# Editing a nanobody against a Chloroflexota repeat protein

A serine set between a proline and a pair of glycines marked the binding site, offering both backbone and side chain for hydrogen bonding. It lay in a loop of the target, a secreted repeat protein with a Y-X4-D motif from a Chloroflexota bacterium.

Target sequence: MGTLLVAASNGHTLYTFNSDTLGVSNCKSGCSSTWPPLSVPAGVTPSGGAGVTGPLGTITRDDGSLQVTYKGLPLYFFHGDSKPGDTNGNYTGWKLVKP

Starting nanobody: QVQLQESGGGLVQPGGSLRLSCSASGSTSRIYLMGWYRQALGKQRELVANIFDDGRAYYIDSVKGRFTISRDNAKNMVYLQMNSLKPEDTAVYFCNALPLIYIPSGNGGGYWGQGTQVTVSS

Here is the predicted structure of the unmutated complex.
């Protein structure tokens, strides 16, 4: 699978949604239950480790929560991933996030 | 990016104490998770303690009650107070800083310091 990005909060794999566009999440309620957004509290600037060189940002979801973006695309977990290293969300419509 | 510098290691008798310090430079953002790992001769690197940016701390069972991790977000410092040291605590201790998004690797990912030797012997 190559080099992948994970979130420090739980060590879990991050995904992007192919139907999203720059700065816009199209994974709304229902979708977001299966693909929870990577969120940060208000006032938190997302940070990246060594090798994470693309721009990080946030967008505000309809419920007011902040979702992290990488290279402008919203980031998600997959509910079916149970432990670090799982990549069970790697199927049609979704991509693993590479540096 | 972030550079980590450990200090405070040394030689100490069983039952003694040491305080390790780690300074983080090169980032204006609060680092999400900081921690201490150790590697004894011939063994794999293991977690000792972690501390989140909000102060929640985790310890492995073998150090609970003896070690205390703390951080000073204003100074970008993390500390490990090690009391009641035992010979099995002998290891190189590494500071680790894990930003919110990282690339996992064989050494656990994030930024690592160079390590500081702690030796506990009579």

All complexes were modelled, and all outcomes were predicted from them rather than measured. Numbering ran sequentially along each chain, following no antibody convention.

Initially, the nanobody's third binding loop, CDR3, dominated the interface. Its Leu100, Ile101 and Tyr102 paired backbone to backbone with target Val6, Ala8, Ser47 and Gly49. Each variant was made from the working design, the best nanobody so far, and only improvements were carried forward.

## Aspartate in place of Ile103

Aspartate in place of Ile103 gave a poorer predicted binder. This CDR3 isoleucine had rested against target Thr3, Leu5, Gly51, Val52 and Pro99. The variant could not be placed reliably, perhaps because this largely nonpolar patch offered a carboxylate little in exchange for its water.

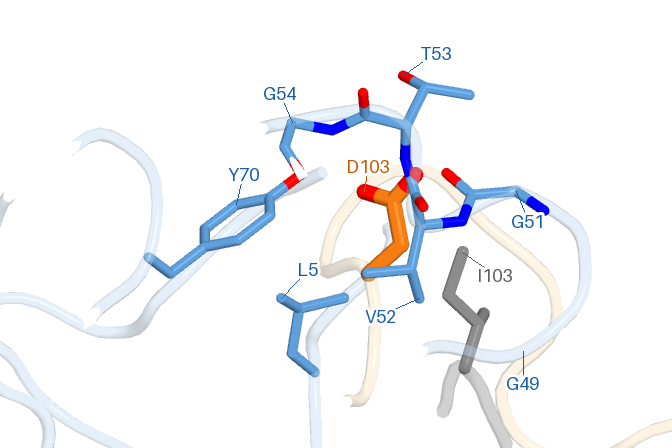
Aspartate (orange) in place of Ile103 (gray), overlaid on the earlier pose near target Leu5, Gly51 and Val52 (blue). The close-ups each come from a single predicted structure, whose polar contacts are dashed; the text goes by what most predictions agree on, which may be fewer bonds.

## Threonine in place of Leu100, leucine in place of Tyr111

With threonine at 100 and leucine at 111, both in CDR3, the variant was inferior by the score. Leu100 had touched target Pro46, while Tyr111 had lain against target Gly49 and hydrogen-bonded to the Ala50 backbone. No dependable pose emerged, and neither edit could be blamed separately.

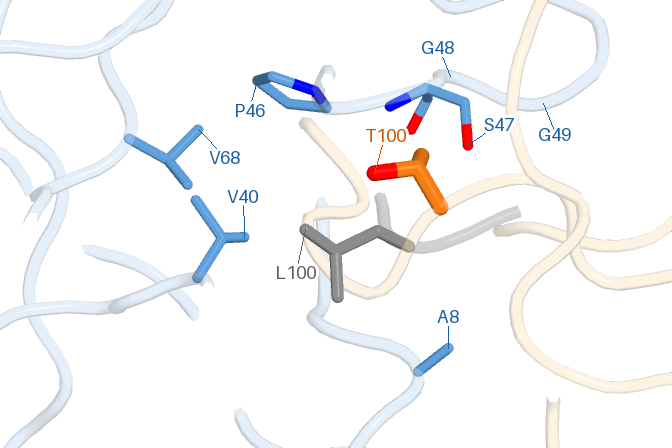
Threonine in place of Leu100, overlaid on the earlier pose near target Ala8, Pro46 and Ser47.

## Alanine in place of Ile103

Alanine at 103 was expected to make a weaker binder. Its pose was uncertain. Since alanine carries no charge, both substitutions here may have suffered from losing isoleucine's nonpolar bulk.

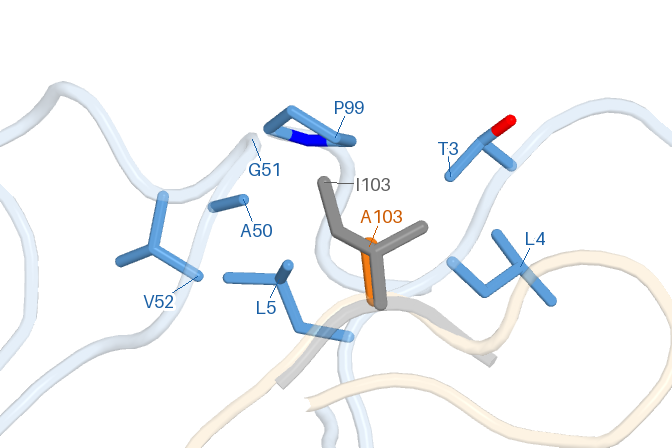
Alanine in place of Ile103, near target Thr3, Leu5 and Pro99.

## Asparagine in place of Asp54

Asparagine at 54, in CDR2, left the score about level and was not kept. Aspartate had lacked a steady partner, and the amide only grazed target Pro41. Elsewhere, binder Arg30 gained hydrogen bonds to target Ser47 and Gly48 while binder Tyr111 lost its contacts, possibly an even trade.

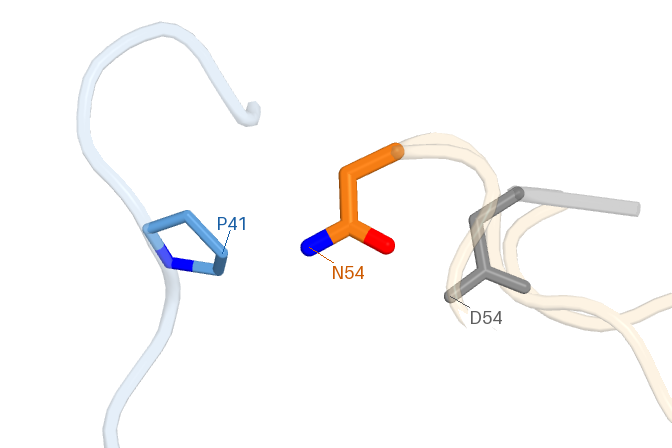
Asparagine in place of Asp54, beside target Pro41.

## Leucine in place of Ile101

A poorer predicted binder came from leucine at 101. Isoleucine had nestled against target Leu5, Leu14 and Leu38, whereas the variant had no trustworthy placement. The two side chains match in size, so the position of the branch probably mattered.

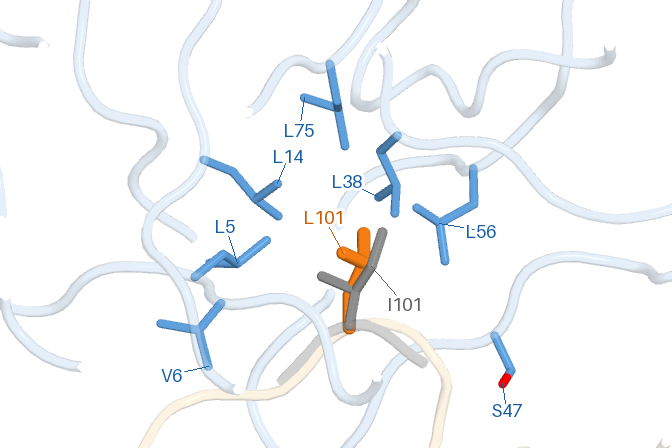
Leucine in place of Ile101, among target Leu5, Leu14 and Leu38.

## Asparagine in place of Tyr32, serine in place of Asp54

Asparagine at 32 with serine at 54 was superior by the score and became the working design. In CDR1, Tyr32 had leaned on target Ala8 and Ser9. Asn32 instead hydrogen-bonded to target Thr45 and Ser47, its amide well suited to exposed backbone. Ser54 merely brushed target Pro41, Ala42 and Val44. Among other shifts, binder Phe52 gained contact with target Pro41. This comparison alone could not divide the credit.

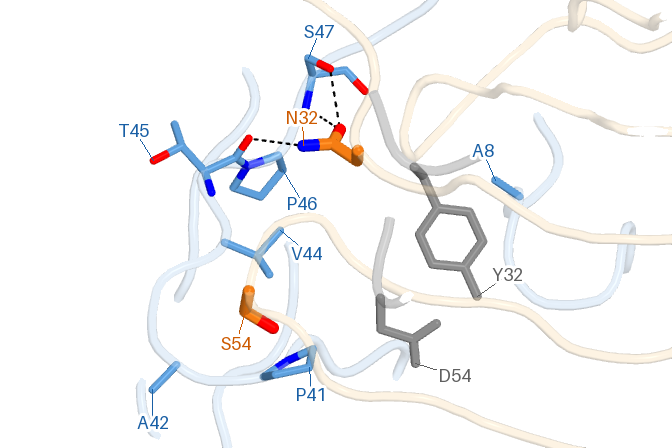
Asparagine in place of Tyr32 and serine in place of Asp54, with target Pro41, Thr45 and Ser47.

## Glutamate in place of Arg56, tyrosine in place of Leu98

Glutamate at 56 in CDR2 and tyrosine at 98 in CDR3 made little difference to predicted binding, and neither was retained. Position 56 still met target Pro41 and position 98 target Ala8, suggesting that these contacts tolerated quite different side chains.

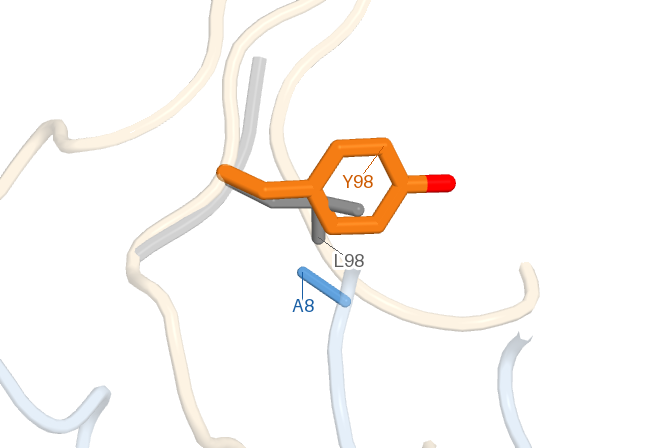
Tyrosine in place of Leu98, beside target Ala8.

## Leucine in place of Tyr102

The variant with leucine at 102 was expected to be a far weaker binder. Tyr102 had paired with the backbone of target Val6 and covered Ala7 and Ala8. No reliable pose resulted; leucine may have supported that strand-like pairing less well.

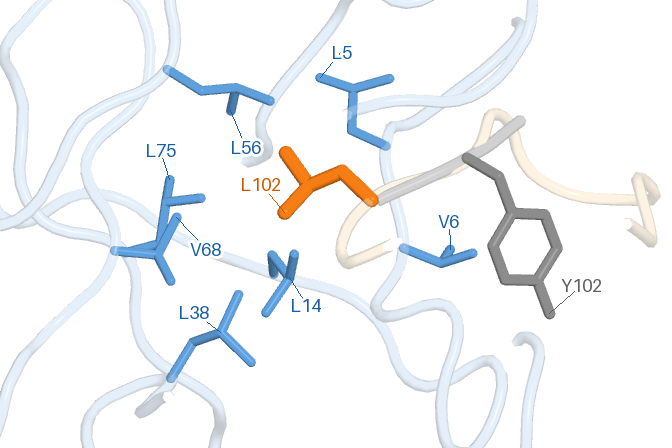
Leucine in place of Tyr102, with target Leu5, Val6 and Leu14.

## Asparagine in place of Asp53, leucine in place of Tyr102

Combining asparagine at 53 with leucine at 102 was far inferior by the score. Asp53, in CDR2, had only skimmed target Val44, and the new pose was unresolved. Leucine alone had already caused a large drop, so asparagine's effect remained unknown.

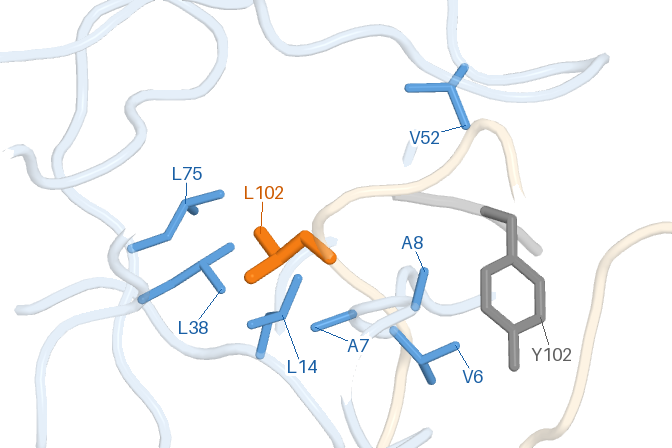
Leucine in place of Tyr102, overlaid on the earlier pose near target Val6, Ala7 and Ala8.

## Isoleucine in place of Phe52

Isoleucine at 52 produced a much poorer predicted binder. The CDR2 phenylalanine had lain against target Pro41 and Val44, and the variant lacked a convincing pose. Aromatic faces stack well on proline, an arrangement isoleucine presumably could not reproduce.

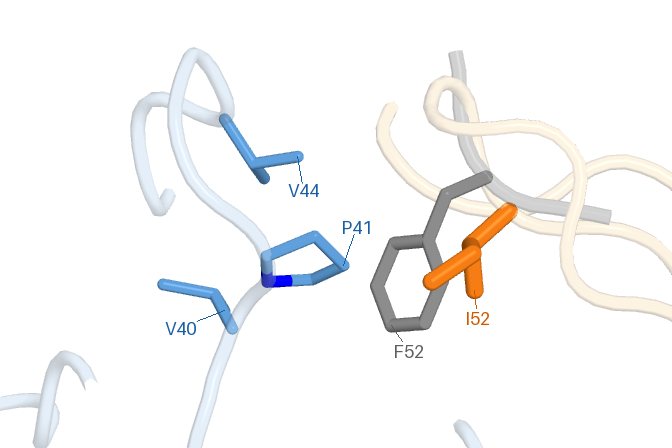
Isoleucine in place of Phe52, near target Val40, Pro41 and Val44.

## Threonine in place of Tyr102

Threonine at 102 gave a better predicted binder and was carried forward. It preserved the backbone pairing with target Val6 and the contact with Ala8, so the ring was dispensable. Threonine and tyrosine both favor extended backbone more than leucine does, which could explain all the results here. Meanwhile, binder Asn32 settled against target Pro46, and binder Ile103 lost target Leu5 and Val52.

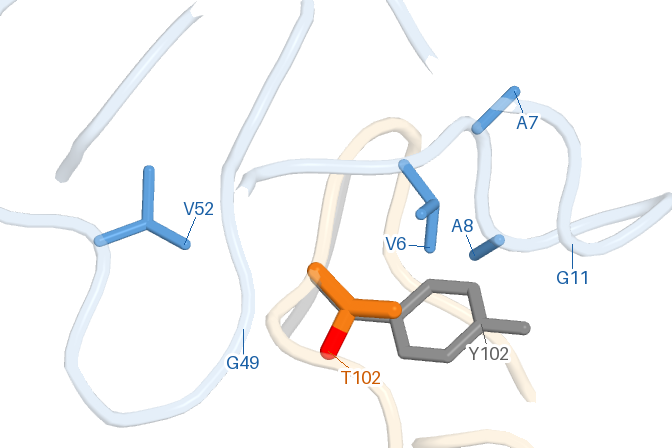
Threonine in place of Tyr102, alongside target Val6, Ala7 and Ala8.

## Tyrosine in place of Asn32

Restoring tyrosine at 32 was expected to give a much weaker binder. Asn32 had hydrogen-bonded to target Thr45 and Ser47, where a bulky ring probably could not fit, though the variant's pose was uncertain. This lone reversal showed that asparagine mattered in the working design.

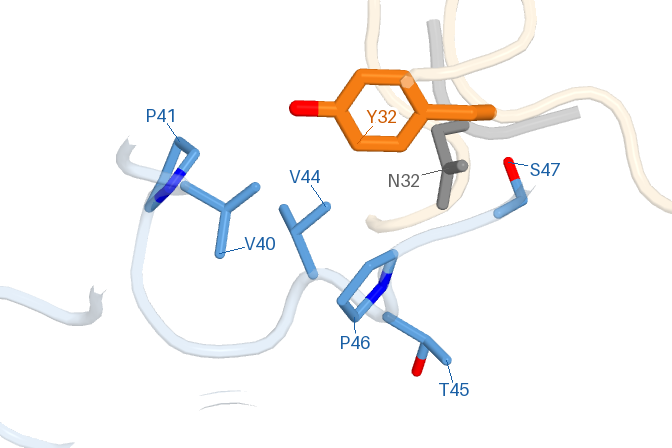
Tyrosine in place of Asn32, near target Thr45, Pro46 and Ser47.

## Methionine in place of Ser54

Methionine at 54 scored about the same, so serine stayed. Contact moved from target Gly43 to Pro41, and the indifference to a longer, greasier side chain suggested a permissive position.

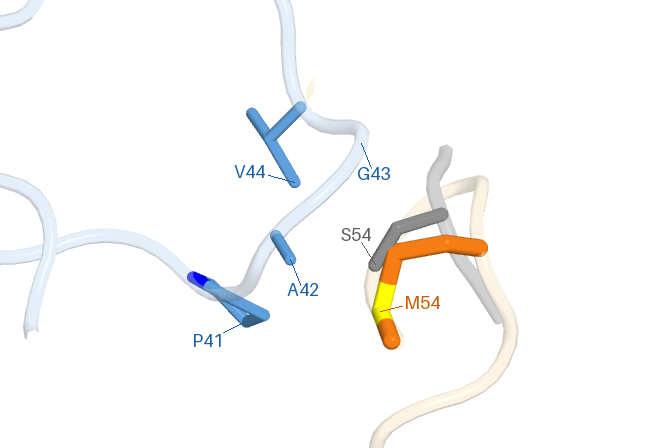
Methionine in place of Ser54, near target Pro41 and Gly43.

## Glutamate in place of Asp53

With glutamate at 53, the variant was superior by the score and became the working design. Glu53 kept the contact with target Val44 and added hydrogen bonding to the Thr45 backbone. Charge was unchanged, so the extra methylene's reach was the likely benefit.

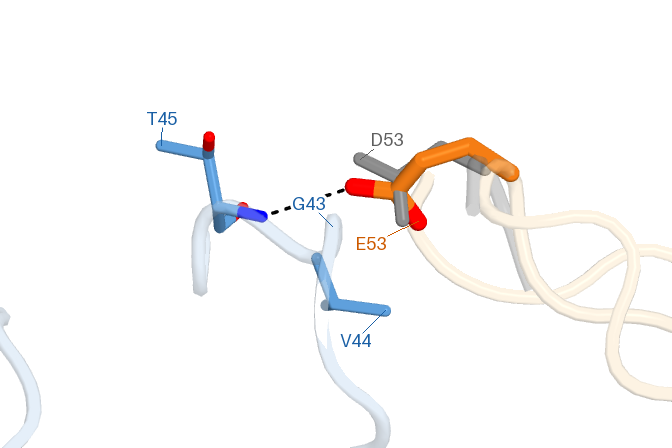
Glutamate in place of Asp53, beside target Val44 and Thr45.

## Arginine in place of Pro104

Arginine at 104 yielded a comparable predicted binder and was not adopted. This CDR3 proline had touched target Val6. Arginine kept that contact, paired backbones with target Leu4 and hydrogen-bonded to the target Gly85 backbone. The contacts did not explain the lack of gain.

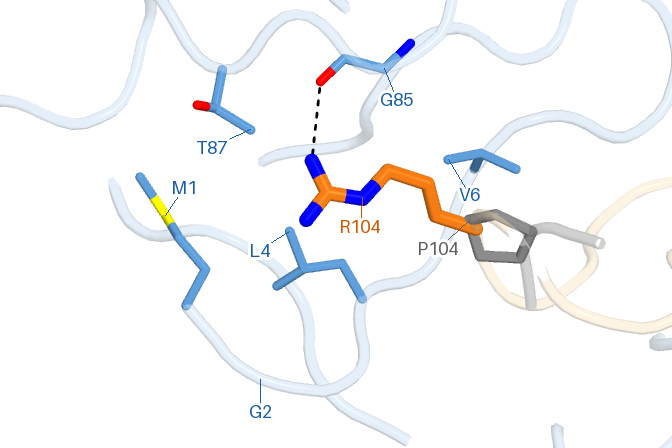
Arginine in place of Pro104, with target Leu4, Val6 and Gly85.

## Threonine in place of Asn32, methionine in place of Glu53

Threonine at 32 together with methionine at 53 made a poorer predicted binder. Thr32 still hydrogen-bonded to target Ser47 but missed Thr45 and Pro46, and Met53 found no lasting partner. Releasing the target Thr45 backbone was a plausible cause, although the edits were not separated.

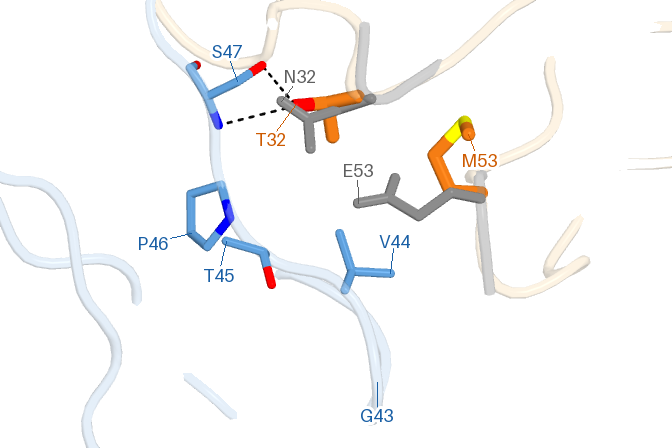
Threonine in place of Asn32 and methionine in place of Glu53, near target Val44, Thr45 and Ser47.

## The final design and what the target favored

The best design carried asparagine in place of Tyr32, glutamate in place of Asp53, serine in place of Asp54 and threonine in place of Tyr102. It was far superior to the start by the score, with a moderately confident modelled interface.

Final nanobody: QVQLQESGGGLVQPGGSLRLSCSASGSTSRINLMGWYRQALGKQRELVANIFESGRAYYIDSVKGRFTISRDNAKNMVYLQMNSLKPEDTAVYFCNALPLITIPSGNGGGYWGQGTQVTVSS

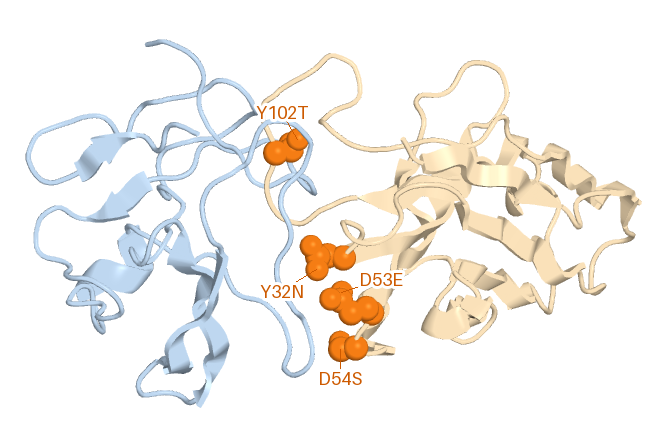
The final complex, with the target pale blue, the binder pale orange and the changed side chains as orange spheres.

The predictions favored a CDR3 whose residues 100 to 102 paired with the target backbone. They preferred isoleucine at 101 against the target's leucines, strand-favoring threonine at 102 and nonpolar bulk at 103. Outside CDR3, they favored aromatic Phe52 over target Pro41 and Val44, with binder Asn32 and Glu53 reaching the backbone around target Thr45. Binder positions 54, 56, 98 and 104 appeared more forgiving.

The choices to avoid, by these predictions, were leucine at 101 or 102, alanine or aspartate at 103, isoleucine at 52 and tyrosine at 32. Shape and hydrogen-bonding reach seemed to matter more than simply adding contacts.